# Designing a minibinder against ribosomal-protein-alanine acetyltransferase

The target is ribosomal-protein-alanine acetyltransferase from Luminiphilus syltensis.

Target sequence: MPQAAIRRCRLDQDFAGINVLSAEGDGPSASFLQQLYDSGACHSWVVCDDGDDLVAMIWVTLVLEEADVVDLRVAERLRGRGIGKQLLAASLQALRRLGMERCLLEVRESNRAARHLYAGLGFVETGRRRDYYPLAGGREDAILMAFTLEATDSSPG

Starting binder sequence: MTEEERLERIEEVLELAIEEYKKDGGNEDESPIPLIVRLSEERGLTGADAIFIKKAFKIWRRSQ

In silico complex, binder last:
């Protein structure tokens, strides 16, 4: 699996790419993501390709020792290559250093690839929100998942 | 939107989050925190409002 080049989001540089990725599916608008970021309680990391096109992003809010993933996107043409997993894993390491106790997310019931990915990282299914997501011919549930973060101990060995 | 209308919508989103939490029996593991962002944007609230509502909900939950 190729290693993604992960860096912190820079809004002034990345906003156009954020708009493109936000348009590809469900989730907050690029404008709302910017508002969350400007609040000071939201962190974001991105991946760019060799041409500096933004191909993945994650947005996480931190409130009272809990983090929640508000958006995690990988460009449609690059899905299935492990980029989302690498991005989420890197953000979890950063969240632990920031003292977060757990990280929360939600995902479509039918999105088995994402659920498998999250479970493989150590997320645990914690609940279900019924009829949350639109679906052709009806609605589908959201699966709630959480990752328990362990405090990083810097004790000398 | 007026300040009064904004406050009404903030209260509505918080009440909805609390209702979802109670519907799940008050299980801390089934937190409705991700829902708050979605509801806030749908109601024309700002990102700062969404953060405020998340904090208010967590403070309320801790007092239960």
């Amino acid at each position: 699996m190729p290693q993604a080049a992960i860096r912190r989001c820079r809004l002034d540089q990345d906003f156009a790419g954020i708009n493109v990725l936000s348009a590809e599916g469900d989730g907050p608008s690029a404008s709302f993501l910017q508002q969350l970021y400007d609040s000071g309680a939201c962190h974001s990391w991105v991946v760019c390709d060799d041409g500096d096109d933004l191909v993945a992003m994650i947005w996480v809010t931190l409130v009272l020792e809990e983090a929640d993933v508000v958006d995690l996107r990988v460009a449609e043409r690059l899905r299935g290559r492990g980029i989302g997993k690498q991005l989420l894993a890197a953000s979890l390491q950063a969240l632990r250093r920031l003292g977060m106790e757990r990280c929360l997310l939600e995902v479509r019931e039918s999105n088995r690839a994402a659920r498998h990915l999250y479970a493989g990282l150590g997320f645990v299914e914690t609940g279900r929100r019924r009829d949350y997501y639109p679906l052709a011919g009806g609605r589908e549930d959201a699966i709630l998942m959480a990752f328990t973060l362990e405090a990083t101990d810097s004790s000398p060995g | 939107m007026t300040e009064e209308e904004r406050l009404e919508r903030i209260e509505e989103v918080l009440e909805l989050a609390i209702e979802e939490y109670k519907k799940d029996g008050g299980n801390e593991d089934e937190s409705p925190i991700p829902l708050i962002v979605r509801l806030s944007e749908e109601r024309g609230l700002t990102g700062a409002d969404a953060i405020f509502i998340k904090k208010a909900f967590k403070i309320w939950r801790r007092s239960q």

Every structure and binding outcome here comes from computation, and none is measured.

## Trial 1

Which direction does predicted binding move with Lys55Met?

Result: Downward, so the starting design remains the baseline. In the binder's third helix, methionine touches target Val63 and Leu64 just as lysine does, and the contacts leave the drop unexplained.

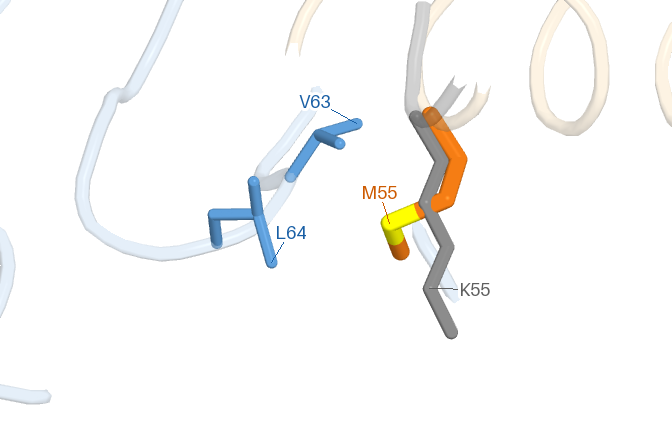
Lys55Met beside target Val63 and Leu64, with the old side chain gray, the new one orange and target residues blue. In every panel, a dashed line is a polar contact in that particular model; the text counts only contacts that most of the models share.

## Trial 2

Is Asp29Val/Glu41Ala predicted to strengthen or weaken binding?

Result: Predicted to weaken it greatly, and the pair is dropped. Binder loop residue Asp29 forms a salt bridge with target Arg102, while Glu41, in the second helix, hydrogen-bonds to target Ser29. Neither new side chain can do these jobs, but the variant cannot be modelled reliably and the blame cannot be divided.

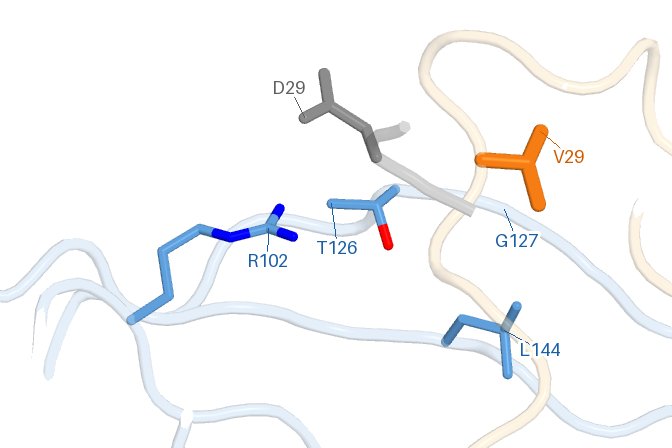
Asp29Val with target Arg102, Thr126, Gly127 and Leu144.

## Trial 3

Is Thr46Phe/Gly47Leu predicted to be beneficial, detrimental or neutral?

Result: Strongly detrimental, so the baseline stands. Binder loop residue Thr46 only grazes target Phe32 and Gln35, while Gly47, in the third helix, hydrogen-bonds to that glutamine through its backbone. Added bulk may prevent this close approach, though the variant's placement is uncertain.

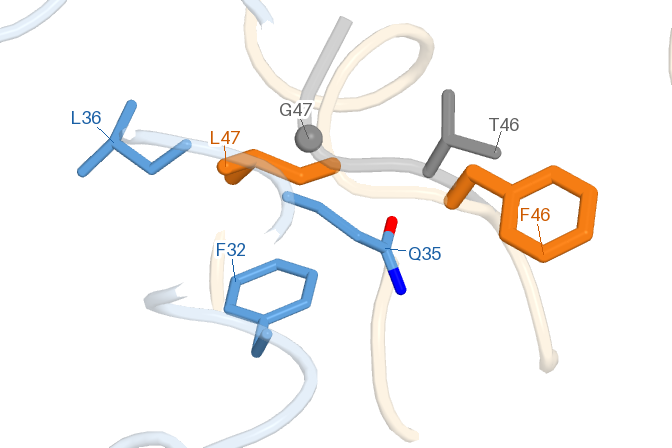
Thr46Phe/Gly47Leu with target Phe32, Gln35 and Leu36.

## Trial 4

Should Lys54Gln/Lys58Asp be considered a predicted gain-of-binding variant?

Result: No, it is expected to lose much of its binding and is discarded. These third-helix lysines form salt bridges with target Asp68 and Glu66, respectively, and both bridges vanish. Binder Gln54 keeps the hydrogen bond to target Thr61, but Asp58 hardly reaches target Val63 and Leu64. Reduced nonpolar contact and a negative charge near an acidic strand may both contribute.

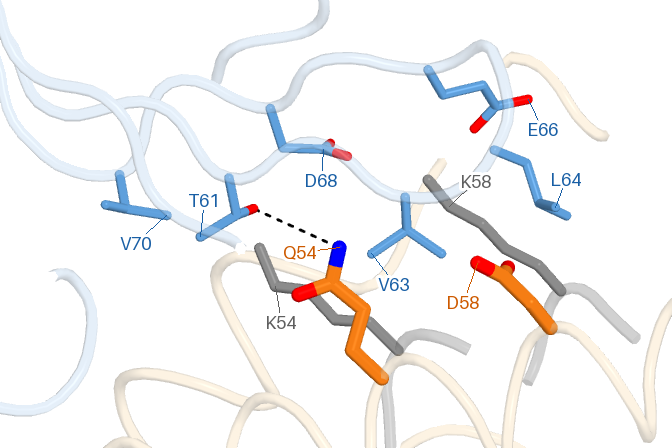
Lys54Gln/Lys58Asp with target Thr61, Val63, Leu64, Glu66 and Asp68.

## Trial 5

Which way does modelled binding move with Glu41Asp?

Result: Sharply downward, and glutamate stays. Binder Glu41 lies against target Phe32 and hydrogen-bonds to target Ser29, including its backbone. Aspartate has the same charge but is one carbon shorter, suggesting that reach matters. No dependable structure of the variant is available to confirm this.

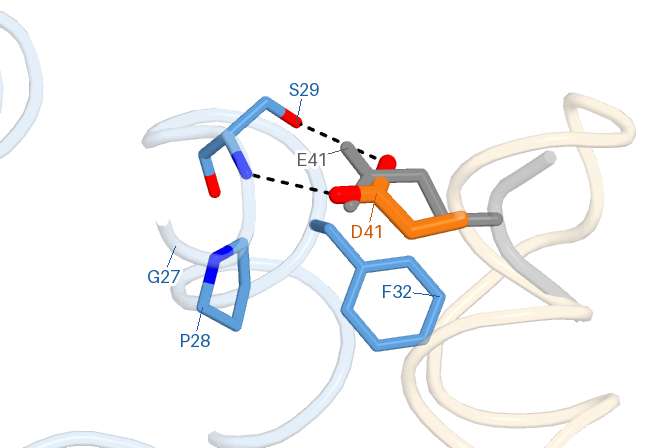
Glu41Asp with target Pro28, Ser29 and Phe32.

## Trial 6

Is Gly47Leu expected to strengthen or weaken binding?

Result: Expected to weaken it severely, so glycine stays. This substitution is enough for a large predicted loss without Thr46Phe. The complex is again uncertain, but having no side chain probably lets binder Gly47 bring its backbone up to target Gln35.

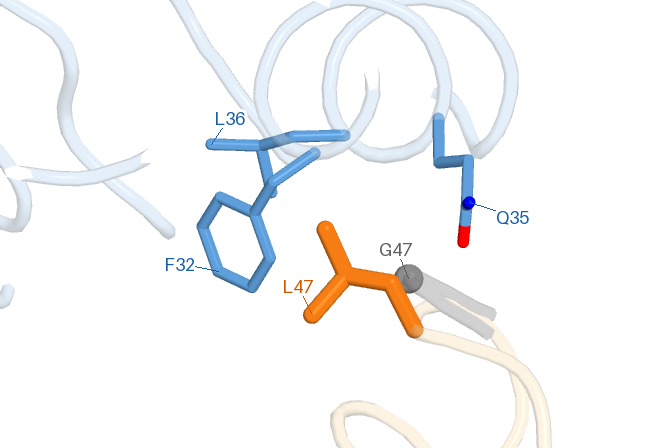
Gly47Leu with target Phe32, Gln35 and Leu36.

## Trial 7

Which predicted label fits Lys58Ile: beneficial, detrimental or neutral?

Result: Beneficial, and it becomes the baseline. Isoleucine gives up lysine's salt bridge to target Glu66 and its hydrogen bonds to the target backbone, yet still rests against target Val63, Leu64 and Glu66. A branched hydrocarbon probably suits this largely nonpolar patch better than lysine or the aspartate of trial 4.

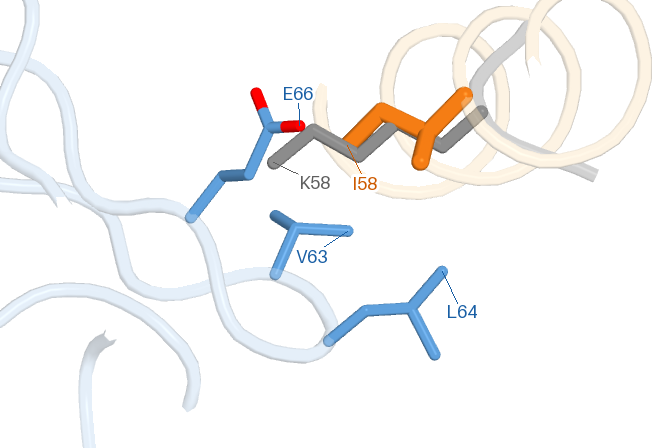
Lys58Ile with target Val63, Leu64 and Glu66.

## Trial 8

Does Glu30Met/Pro34Lys count as a predicted gain of binding?

Result: Yes, and both substitutions join the baseline. In the binder's loop, Met30 keeps glutamate's contact with target Leu144 and adds target Arg129. In the second helix, Lys34 loses proline's contact with target Leu105 but stays against Glu106. A more nonpolar loop and a positive charge near that glutamate could each help; neither is tested alone.

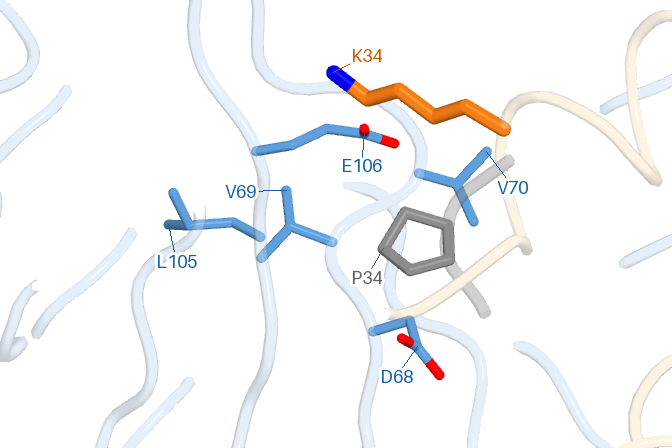
Pro34Lys with target Asp68, Val70, Leu105 and Glu106.

## Trial 9

Where does predicted binding go with Lys23Trp/Asp29Thr?

Result: Nowhere; it stays about flat, and the baseline is unchanged. In the binder's first helix, Trp23 reaches target Arg130, where lysine makes no lasting contact. Binder Thr29 trades the salt bridge with target Arg102 for a hydrogen bond to target Thr126. The effects may cancel, or both may be small.

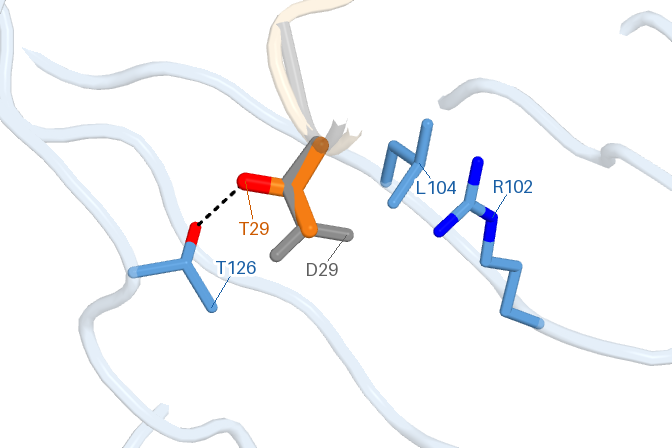
Asp29Thr with target Arg102, Leu104 and Thr126.

## Trial 10

Is Asp29Gly/Glu41Trp predicted to strengthen or weaken binding?

Result: Predicted to weaken it greatly, and it is set aside. Binder Gly29 hydrogen-bonds to target Thr126 through its backbone but loses the bridge to target Arg102. Binder Trp41 covers target Gly27, Pro28 and Phe32 but loses the hydrogen bond to target Ser29. Trial 5 makes position 41 the likelier cause, without clearing the glycine.

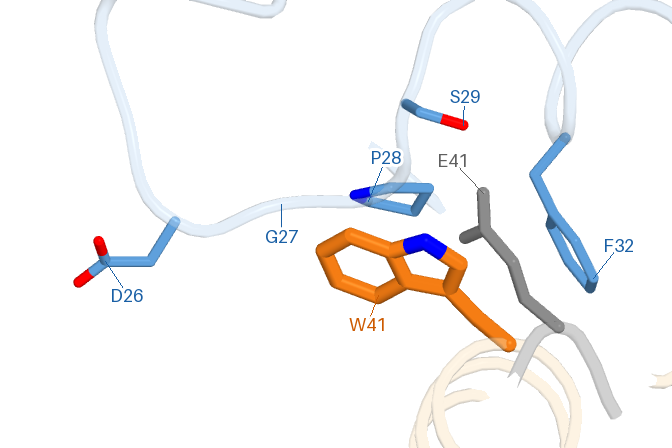
Asp29Gly/Glu41Trp at the Glu41Trp site, with target Gly27, Pro28, Ser29 and Phe32.

## Trial 11

Is Glu20Gln modelled as beneficial, detrimental or neutral?

Result: Neutral, so the baseline holds. In the binder's first helix, glutamine lies against target Arg129 much as glutamate does. The glutamate forms no salt bridge there, which may be why its charge is dispensable.

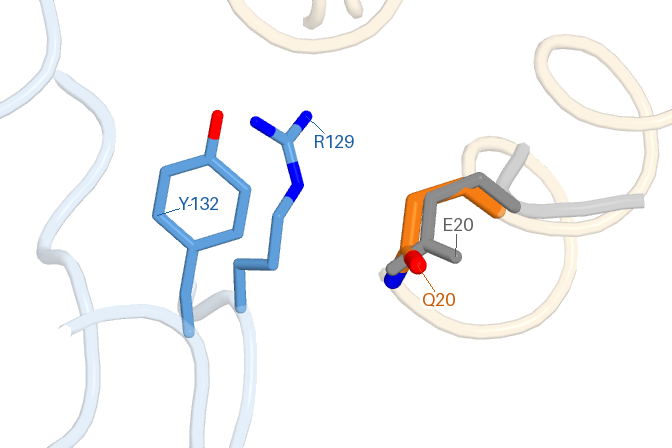
Glu20Gln with target Arg129 and Tyr132.

## Trial 12

Should Gly47Pro/Ala48Asn be considered a predicted gain-of-binding variant?

Result: No, predicted binding falls steeply and neither is kept. In the binder's third helix, Pro47 meets target Phe32, Gln35 and Leu36, and Asn48 settles against target Ser39, which alanine only brushes. However, the backbone hydrogen bond to target Gln35 disappears, and binder Ala50 leaves target Phe32. Proline lacks a backbone NH and adds bulk, a plausible cause, although asparagine may contribute.

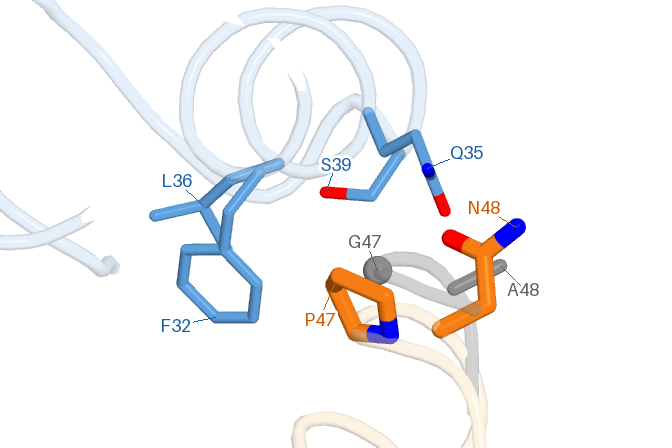
Gly47Pro/Ala48Asn with target Phe32, Gln35, Leu36 and Ser39.

## Trial 13

Which direction does computed binding take with Met30Gln/Arg62Lys?

Result: It stays roughly level, and the baseline remains. Binder Gln30 keeps contact with target Leu144 and adds hydrogen bonds with target Leu105 and Arg129, while its loop neighbors lose contacts with target Arg102 and Thr126. In the third helix, Lys62 preserves arginine's salt bridge to target Glu65. The loop seems to swap one set of contacts for another.

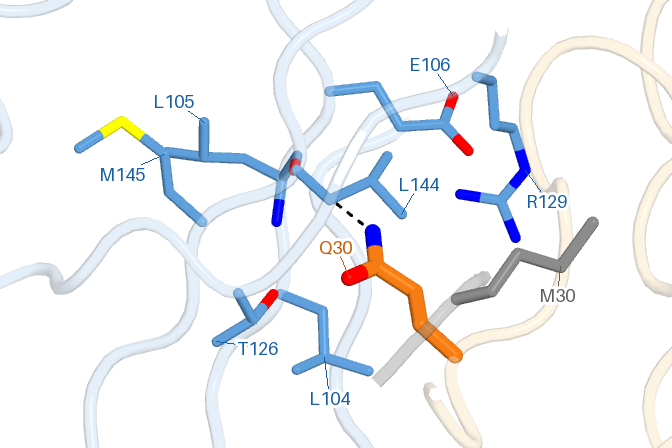
Met30Gln with target Leu104, Leu105, Arg129 and Leu144.

## Trial 14

Is Lys54His/Arg62Lys expected to strengthen or weaken binding?

Result: Neither; predicted binding stays about the same, and the pair is not adopted. Binder His54 replaces salt bridges to target Glu66 and Asp68 with hydrogen bonds to target Thr61 and Asp68. Binder Lys62 now touches target Leu64 instead of pairing with Glu65. These salt bridges appear replaceable.

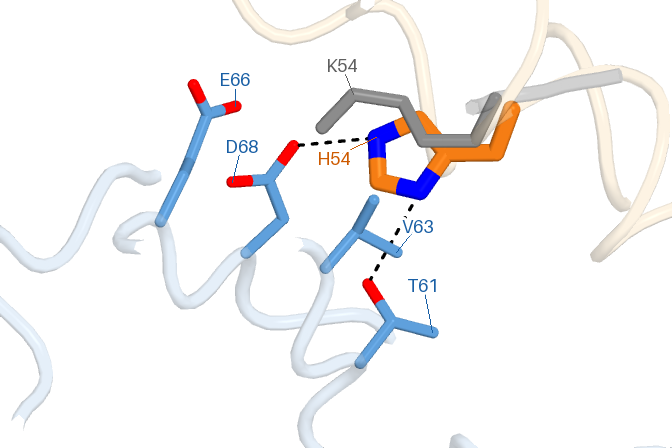
Lys54His with target Thr61, Val63, Glu66 and Asp68.

## Trial 15

Which predicted label suits Asp29Ser: beneficial, detrimental or neutral?

Result: Neutral, and aspartate stays. The binder's new serine hydrogen-bonds to target Arg102 in place of the salt bridge and still touches target Thr126. As with threonine in trial 9, a small polar side chain seems sufficient.

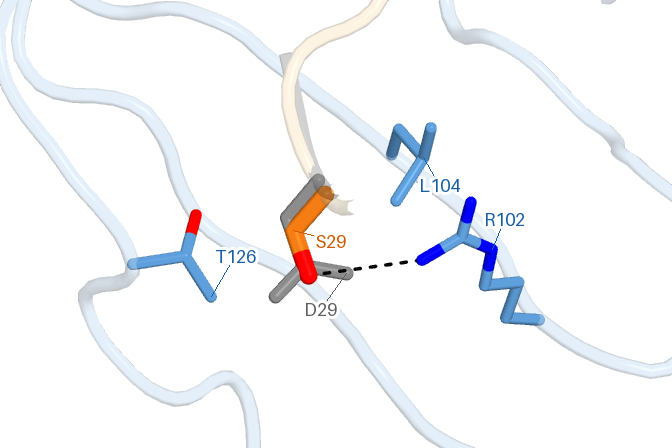
Asp29Ser with target Arg102, Leu104 and Thr126.

## Trial 16

Does Met30Leu/Lys54Leu count as a predicted gain of binding?

Result: No, it is predicted to be neutral, leaving the baseline in place. Binder Leu30 matches methionine's contacts with target Arg129 and Leu144. Binder Leu54 sheds the bridges to target Glu66 and Asp68 and nestles against target Thr61 and Val63. Nonpolar contact may make up for the lost charge pairing.

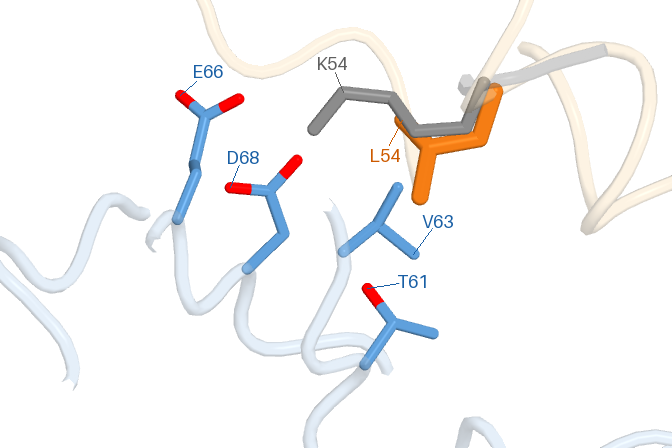
Lys54Leu with target Thr61, Val63, Glu66 and Asp68.

## Trial 17

Which way does predicted binding move with Glu20Gln/Lys54Leu?

Result: Upward, and this becomes the baseline. Binder Gln20 stays against target Arg129, Leu54 again trades salt bridges for contact with target Thr61 and Val63, and Met30 shifts from target Arg129 to Gly127 and Arg128. Glu20Gln is neutral alone and Lys54Leu is neutral beside Leu30, so the predicted gain seems to depend on the combination. The contacts do not clearly say why.

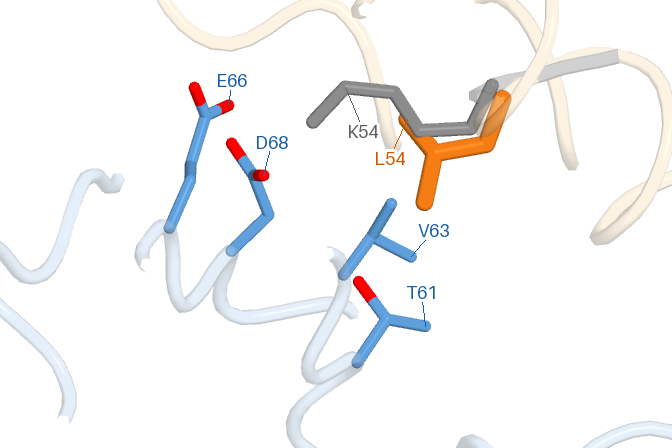
Lys54Leu with target Thr61, Val63, Glu66 and Asp68.

## Trial 18

Is Leu45Ala/Ala50Phe predicted to strengthen or weaken binding?

Result: Predicted to weaken it greatly, and the baseline stands. Binder loop position 45 makes only faint contact before and after. In the third helix, Phe50 abandons alanine's contact with target Phe32 for Leu36, Ala41 and Thr61, while binder residues 27–29 lose polar links to target Arg102 and Thr126. The ring may push the binder out of position, though removing leucine could also matter.

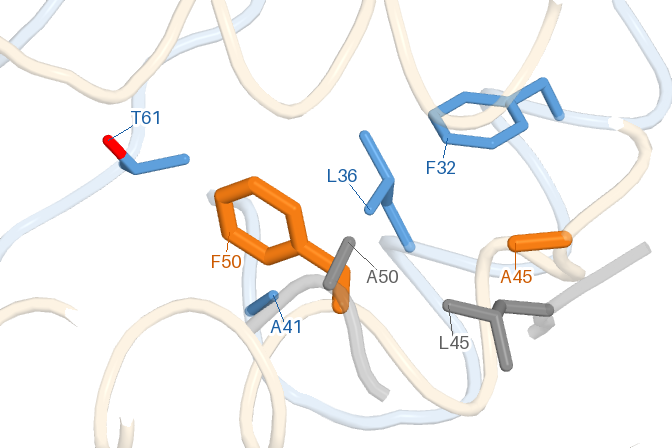
Leu45Ala/Ala50Phe with target Phe32, Leu36, Ala41 and Thr61.

## The final design

The best design is that of trial 17, carrying Glu20Gln/Glu30Met/Pro34Lys/Lys54Leu/Lys58Ile. It is predicted to bind far better than the start, with a confidently modelled interface.

Final sequence: MTEEERLERIEEVLELAIEQYKKDGGNEDMSPIKLIVRLSEERGLTGADAIFILKAFIIWRRSQ

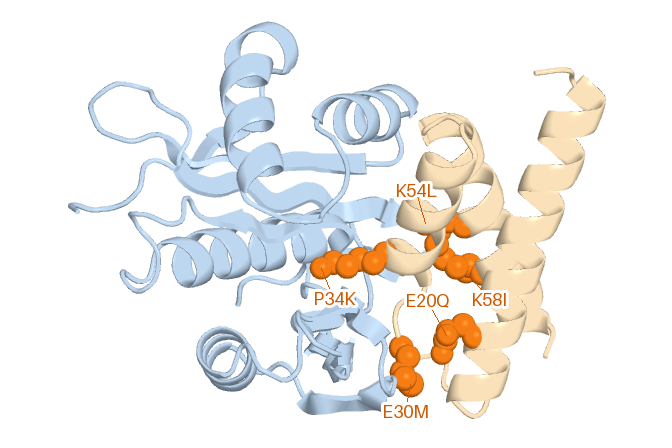
The final complex, with the target pale blue, the binder pale orange and side chains that differ from the start as orange spheres.

## What does this target want from a binder?

The predictions favor nonpolar side chains along target Thr61 and Val63: isoleucine at binder position 58 and, together with Gln20, leucine at 54, beside the unchanged Ile51. This does not extend to position 55, where lysine outperforms methionine.

Around target Ser29, Phe32 and Gln35, they favor an exact fit: Glu41 for its hydrogen bonding and reach, Gly47 for its close backbone approach, and probably a small residue at binder position 50.

The binder loop facing target Arg102, Thr126 and Leu144 is more forgiving. Small polar residues suit position 29, and Met30 is favored together with Lys34, which faces target Glu106, though leucine and glutamine are tolerated at 30 in the pairs tried.

The predictions argue against shortening or replacing binder Glu41, adding bulk at 47, and probably placing an acid at 58 or a large ring at 50. They also caution against prizing every salt bridge, since several here can be given up without a predicted loss of binding.